# Designing a minibinder against a T9SS sorting domain protein

A phenylalanine marks this site, sitting on a strand among nonpolar side chains with lysines nearby. It belongs to the target, a T9SS type A sorting domain-containing protein from Ignavibacteriota. Every structure and binding effect below is a model's prediction, presumably a reasonable guess, and none is measured.

Target sequence: MKNLFIHFAQLVFLFSSFVYSQSFTVDVSETEIYSDLGSEIIFDFEITNVTANDLSLYFLRSANNLPEEWSSSLCFEYCFAPHLDSIATNSQFGSTPIKSGEKREFSVHVFPLVNDGSATIGIKIGNSDIPSEFYEYSLLAGTNVTSVLDNEINTNFELHQNYPNPFNPSTTIIFNIEKNGFGKLEIFDVIGNKVETIKEGNFSKGYHEYLFEPKNYSSGIYFYKLSINKKTQVKKMILSK

Starting 78-residue binder: MTLDEAVEEAIREAREEYDLPDLTARYVLNLDGVVITSIFFTDADGRRWVAVVEPDPDDPNPPDDPDQLYEVGIYPLR

Backbone model:
Amino acid sequence: MKNLFIHFAQLVFLFSSFVYSQSFTVDVSETEIYSDLGSEIIFDFEITNVTANDLSLYFLRSANNLPEEWSSSLCFEYCFAPHLDSIATNSQFGSTPIKSGEKREFSVHVFPLVNDGSATIGIKIGNSDIPSEFYEYSLLAGTNVTSVLDNEINTNFELHQNYPNPFNPSTTIIFNIEKNGFGKLEIFDVIGNKVETIKEGNFSKGYHEYLFEPKNYSSGIYFYKLSINKKTQVKKMILSK
Amino acid sequence: MTLDEAVEEAIREAREEYDLPDLTARYVLNLDGVVITSIFFTDADGRRWVAVVEPDPDDPNPPDDPDQLYEVGIYPLR
């Protein structure tokens, strides 16, 4: 009889120790993602304001444990520079408070590039006005590794989507060359005028990374074209000053 | 879908969903066989917009396949 009473009291004590205050909900699709080398890894969060009022949130990258040469970024409305650990729903970050019943997307983008490994990223999403109201996540991003067979990962001709996109003022263009050859990487404006030749000459087999920092460009839509070995790919990028 | 069909859908979307009644210009870009269409509009306030119709870059189908997917984006200009 005493043992049963002790177990009952412990159960009641455990259930009475939590009080949740909730101004928003978070729906995260996955917290652990593995992808191929050279692929972007994206963690998507859907946030819903469940109050009758405008809601001010912050997004904090509390940990960024990356392999060398990897990068990660926070995205809300826009993707921000990889160094930025904190963003918020205000005009300083090109954003606004979340309206009553509104759903907004937050994402964490991870770029493994050519280095095999795994990353652990800590994320905190909280109410800017209520310090006790937050969600915490541990994100695991990794590359798919098979021993001997992984030597074939980088054999395809591929032009990747630039990161960040939209961008201000710079973006990274990544591509894989399946074999040595003469080629060009060129920028075109939205009406098809060639604006710049980034590189023309011999490209080596493997992955290439190019930091694109346009000067005296207007905000707008641009195309980047990679042509090599009689193959061509084109991608669209958005400069948003 | 054909490119012409994708362009007509983009024009319809611009007019009906973005309230862009005035088509002002159309450009067809041929970038080494990649065909992109840029369609310019003006809204009621005189602001310029562009609809961009491009082949879906991740679509495995060849360019003239009837199952070809197109990506459409509609953007304000500054």

The phenylalanine is the target's F223. Below, residues numbered above 150 belong to the target, and the rest to the binder, which meets it with four strands and their loops. Each variant is built on and compared with the template, meaning the best design so far.

## The strands over F223

Is binding preserved, improved, or reduced following V to F at position 52 and D to G at position 58?

Prediction: Greatly reduced. In the template, V52 of the binder's third strand rests against the target's F223 and K236, while loop residue D58 forms a salt bridge with K235. The variant cannot be docked with confidence. A phenyl ring may crowd the space that valine fills, and glycine gives up the charge pair, but either could be responsible.

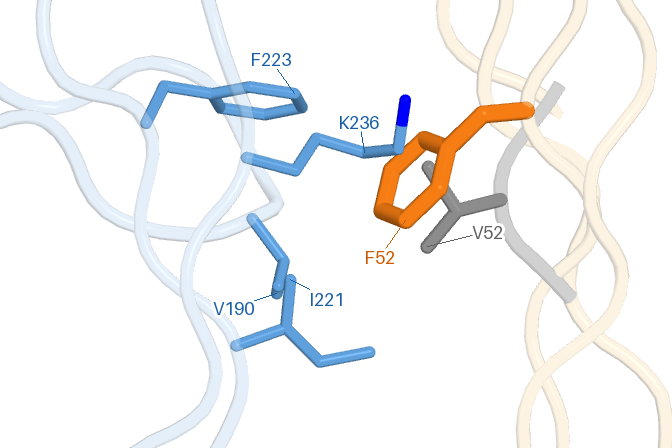
V to F at position 52 near F223 and K236, with the old side chain gray, the new one orange and target residues blue. Dashes in these pictures mark polar contacts in a single prediction; the description keeps to bonds found in a majority of the models.

Which label fits D to K at position 32 with V to T at position 52: beneficial, detrimental, or neutral?

Prediction: Strongly detrimental. No reliable complex emerges. The binder's loop residue D32 normally pairs with the target's K225 and touches T232, so lysine would replace attraction with repulsion. Threonine keeps valine's shape but brings a hydroxyl against F223, where it may lack a hydrogen-bond partner.

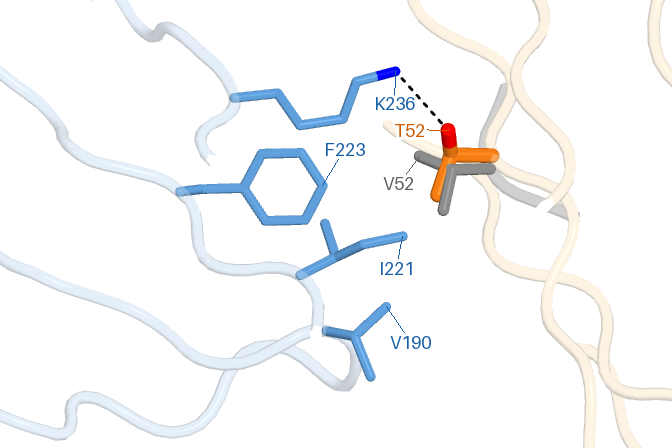
V to T at position 52, shown with the target's V190, I221, F223 and K236.

Would a variant with L to I at position 29 and R to E at position 78 bind better or worse than the template?

Prediction: Better. On the first strand, L29 touches the target's I191, G192 and F223; in a shifted pose, I29 keeps only I191 and G192. At the binder's C-terminus, R78 has no lasting contact and E78 just grazes S219. Isoleucine's branching suits a strand, which may help, but the contacts do not explain the gain. Both substitutions enter the template.

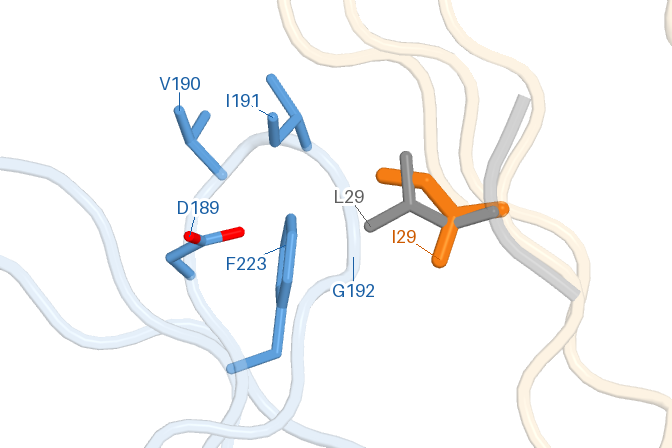
L to I at position 29, beside the target's I191, G192 and F223.

## The V190 loop and the neighboring strands

Is binding preserved, improved, or reduced by S to N at position 38 and E to Q at position 54?

Prediction: Reduced. On the second strand, N38 retains serine's hydrogen bond to the backbone of the target's V190 but no longer nestles against that residue. On the third, Q54 trades the salt bridge with K236 for glancing contacts with F223, V234, K235 and K236. The binder moves, and D58 and E71 gain salt bridges to K235 and K236, apparently too little to offset the looser fit.

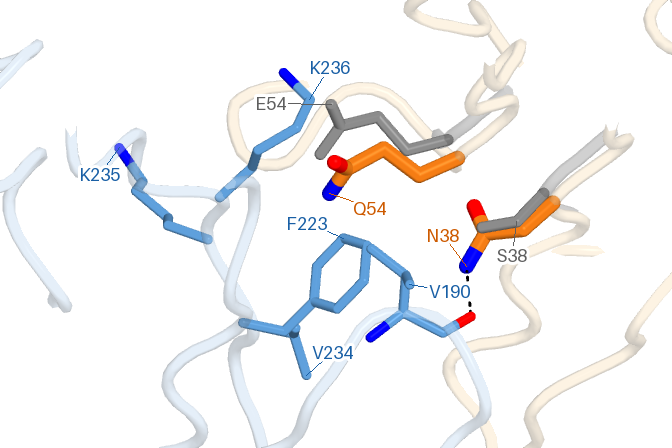
S to N at position 38 and E to Q at position 54, with the target's V190, F223 and K236.

Is I to D at position 36, together with F to D at position 40, beneficial, detrimental, or neutral?

Prediction: Strongly detrimental. These second-strand residues cover nonpolar parts of the target: I36 lies on F223, and F40 on V190 and I191. With both replaced, the model finds no convincing placement. Aspartate probably fails here because burying a carboxylate strips away its water without supplying a partner.

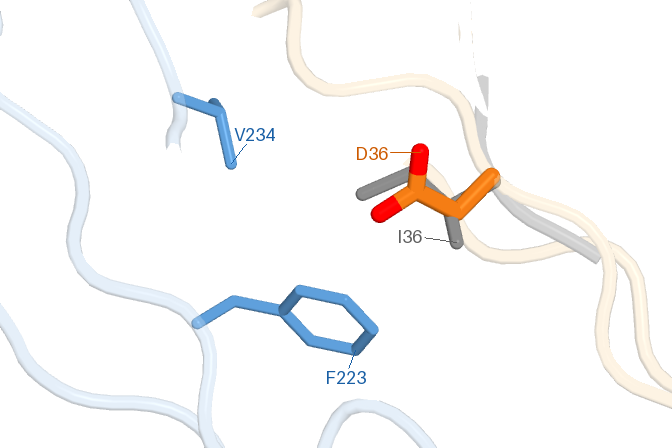
I to D at position 36 near the target's F223 and V234, with the variant laid onto the template's pose.

Would L to V at position 31 plus F to W at position 40 bind better or worse than the template?

Prediction: Far worse. First-strand L31 reaches the target's F188 and V234, and F40 covers V190 and I191, but the variant has no dependable binding mode. Both substitutions remain hydrophobic, which suggests that size matters too. Valine may fall short, or tryptophan may be too bulky.

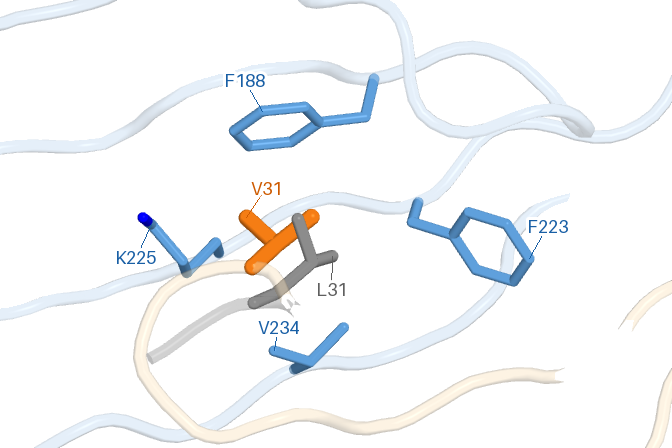
L to V at position 31 near the target's F188 and V234, with the variant laid onto the template's pose.

Do I to N at position 29 and L to I at position 31 preserve, improve, or reduce binding?

Prediction: They reduce it sharply. The binder's position on the target becomes uncertain. Asparagine would put a polar amide where I29 meets I191 and G192, while isoleucine branches closer to the backbone than L31 and may fit F188 and V234 poorly. Both variants at position 31 fare badly, though each carries another substitution.

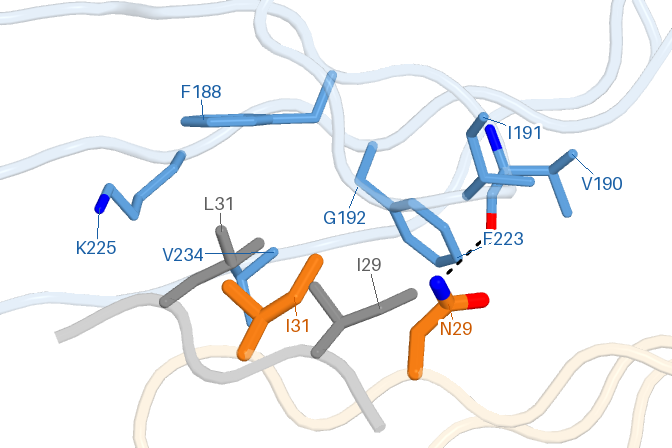
I to N at position 29 and L to I at position 31, facing the target's F188, I191, G192 and V234.

## The lysines and the nonpolar patch beside them

Which label suits D to T at position 32 with I to E at position 36: beneficial, detrimental, or neutral?

Prediction: Strongly detrimental. The model cannot settle on a complex. Threonine cannot reproduce the salt bridge from D32 to the target's K225, and glutamate places a charge where I36 covers F223. An acid that suits the lysine is probably misplaced over the aromatic ring.

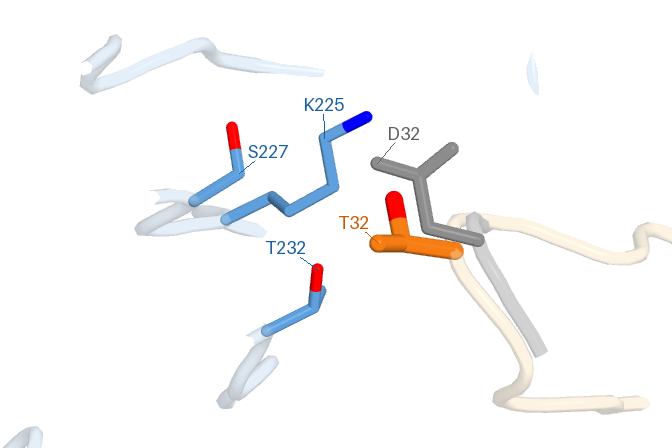
D to T at position 32 near the target's K225, S227 and T232, with the variant laid onto the template's pose.

Would E to K at position 54 with E to R at position 78 bind better or worse than the template?

Prediction: Far worse. No trustworthy pose remains. The binder's E54 pairs with the target's K236, so lysine would bring like charges together. Since E78 only brushes S219, and arginine occupies that position in the starting design, position 54 is the likelier cause.

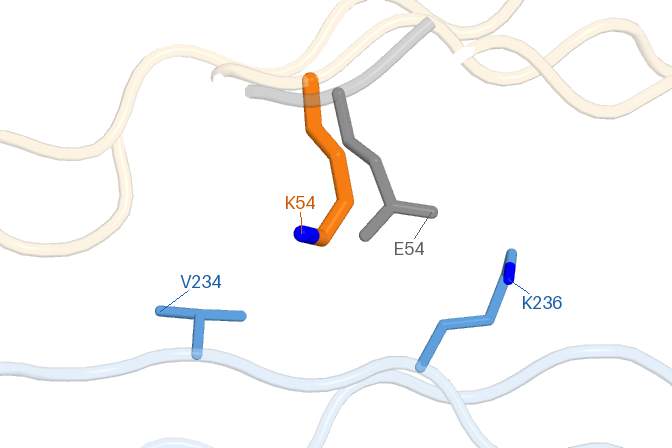
E to K at position 54, beside the target's V234 and K236.

Is binding preserved, improved, or reduced after S to N at position 38 and F to L at position 40?

Prediction: Reduced. In an altered pose, N38 keeps the hydrogen bond to the target's V190 backbone and touches both V190 and F223. L40, however, loses the hold that phenylalanine has on V190 and I191, presumably for lack of reach. That is a plausible cause, but asparagine appears in an earlier weakened variant too and may share the blame.

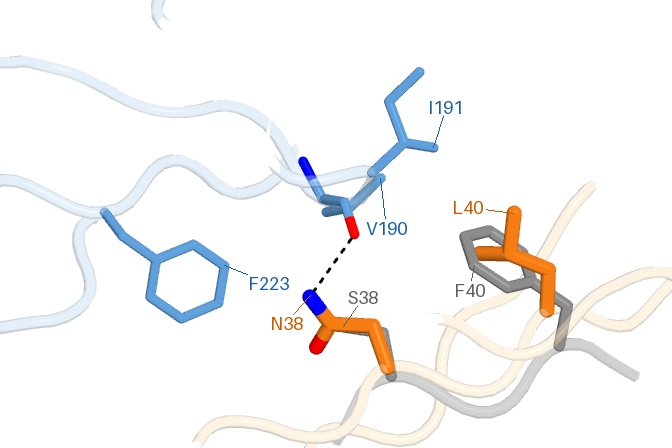
S to N at position 38 and F to L at position 40, with the target's V190, I191 and F223.

Is D to E at position 32, combined with P to I at position 57, beneficial, detrimental, or neutral?

Prediction: Detrimental. E32 keeps the salt bridge to the target's K225 and the contact with T232, and adds hydrogen bonds to S227 and T232. Loop residue I57 skims K235, just as proline does. The pose shifts, and the contacts leave the loss unexplained. Extra hydrogen bonds evidently do not guarantee a better prediction.

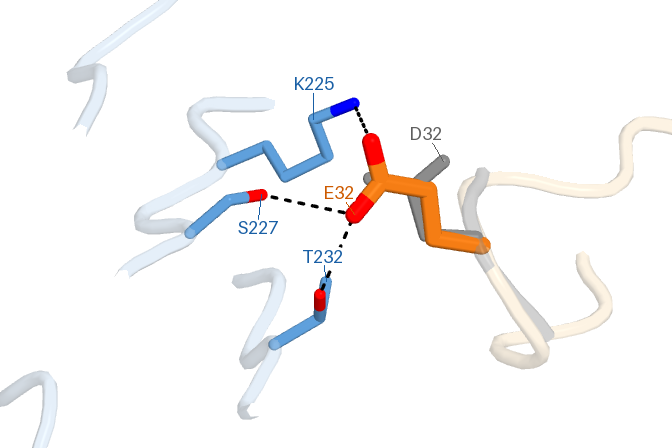
D to E at position 32, among the target's K225, S227 and T232.

## Around I191 and the binder's C-terminus

Would Y to P at position 27 with S to F at position 38 bind better or worse than the template?

Prediction: Far worse. The variant finds no credible seat on the target. Y27 normally leans on I191, and proline both removes that aromatic ring and tends to disrupt a strand. Phenylalanine cannot make serine's side-chain hydrogen bond to the V190 backbone, and it needs much more room.

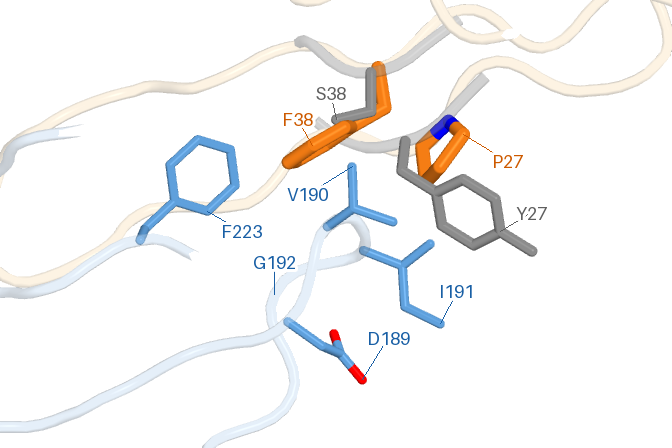
Y to P at position 27 and S to F at position 38 near the target's V190 and I191, with the variant laid onto the template's pose.

Is binding preserved, improved, or reduced with I to Y at position 29 and Y to D at position 75?

Prediction: Greatly reduced. Y29 keeps the target's I191 and G192, adds contact with V190 and hydrogen-bonds to its backbone, but the binder shifts and S38 stops pressing on V190. On the fourth strand, Y75 lies across I221, K236 and I238 and hydrogen-bonds to K236, whereas D75 scarcely reaches I221 and K236. Losing that broad aromatic contact probably costs more than an acid near lysine can repay, though Y29 may also contribute.

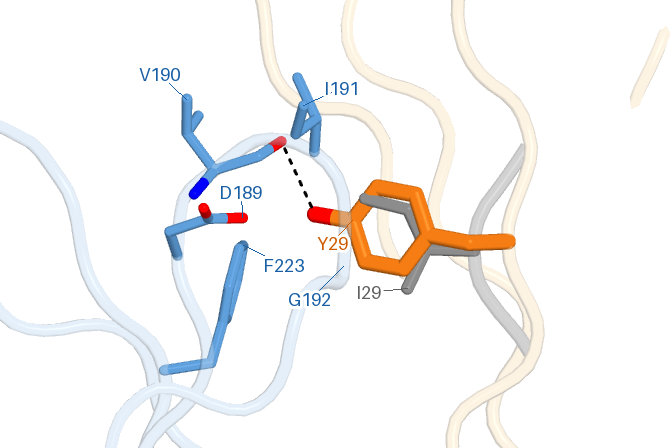
I to Y at position 29, beside the target's V190, I191 and G192.

Which label fits L to R at position 69 with E to R at position 78: beneficial, detrimental, or neutral?

Prediction: Neutral. Neither leucine nor arginine at loop position 69 holds onto the target, and R78 gives up only a faint touch on S219. The pose moves, but the template stays. This tolerance suggests, without isolating them, that positions 29 and 54 drive the earlier outcomes involving position 78.

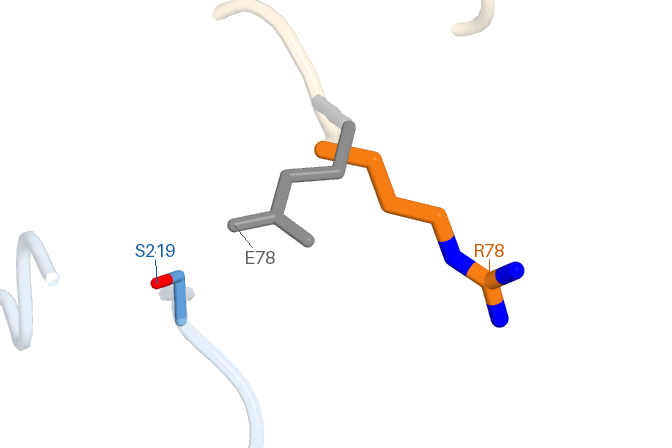
E to R at position 78, near the target's S219.

## The strands bearing K225 and K236

Would E to I at position 54 with P to A at position 57 bind better or worse than the template?

Prediction: Better. I54 gives up the salt bridge to the target's K236 and instead packs against F223, V234, K235 and K236, while A57 loses proline's slight contact with K235. As the pose adjusts, D58 pairs with K235 and E71 with K236, although D58 also nears the like-charged E158. D32 stops packing on K225 but keeps its salt bridge.

Lysine's long hydrocarbon stem offers a nonpolar surface, so isoleucine plausibly extends the hydrophobic contact while other acids serve the charged tips. The glutamine variant gains the same salt bridges with only light contact at position 54, which points toward packing, though alanine may help as well. Both substitutions join the template.

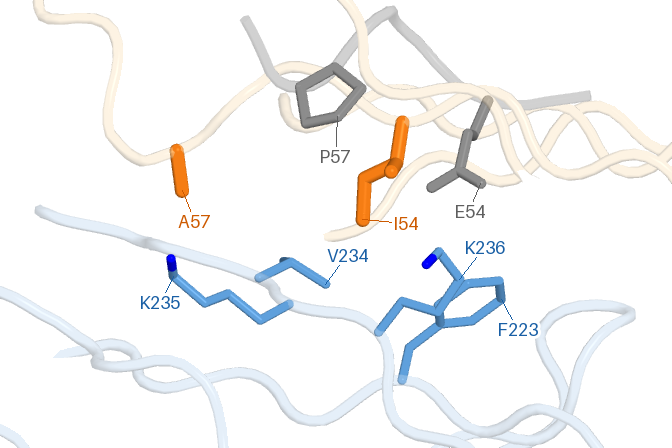
E to I at position 54 and P to A at position 57, with the target's F223, V234, K235 and K236.

Do L to Y at position 23 and D to L at position 32 preserve, improve, or reduce binding?

Prediction: They reduce it greatly. First-strand position 23 makes no sustained target contact with either residue. L32 forfeits the salt bridge to K225 and only skirts K225, S227 and T232. Elsewhere, the binder's V50 loses V190 and I54 loses K236. The missing charge pair is the likeliest cause, although tyrosine could disturb the binder itself.

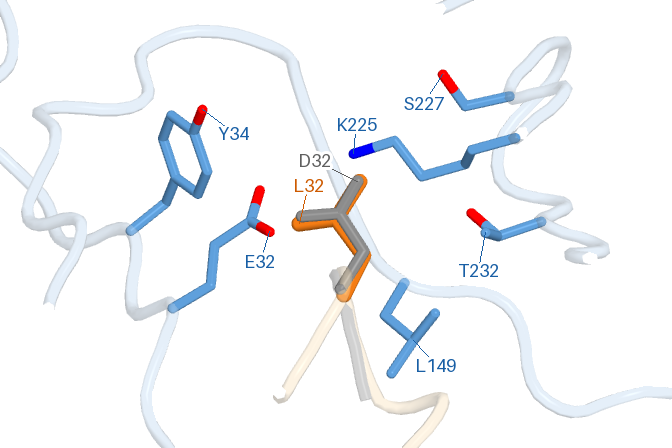
D to L at position 32 near the target's K225, S227 and T232, with the template laid onto the variant's pose.

## The whole interface

The best design carries L to I at position 29, E to I at position 54, P to A at position 57 and R to E at position 78. It is predicted to bind far better than the starting design, with a confidently modelled interface.

Final sequence: MTLDEAVEEAIREAREEYDLPDLTARYVINLDGVVITSIFFTDADGRRWVAVVIPDADDPNPPDDPDQLYEVGIYPLE

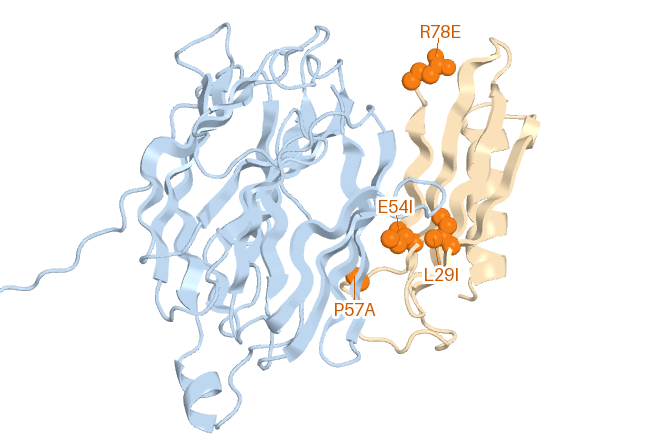
The final complex, with the target pale blue, the binder pale orange and side chains that differ from the start as orange spheres.

Because the substitutions come in pairs, preferences at single positions are inferences. The predictions favor a closely fitted nonpolar face: binder residues I36, V52 and I54 over the target's F223; L31 and V34 against V234, with L31 also reaching F188; and Y27, I29, F40 and V50 along the loop from V190 to G192. Small, polar S38 suits the V190 backbone, and aromatic Y75 covers I221, K236 and I238.

Around this face, the predictions favor acids opposite the target's lysines: D32 for K225, D58 for K235 and E71 for K236. Binder positions 69 and 78 appear tolerant. The changes to avoid are acids on the nonpolar patch, lysine facing the target's lysines, proline in the first strand, replacement of D32 or Y75, and changes of size or shape at positions 31, 38, 40 and 52.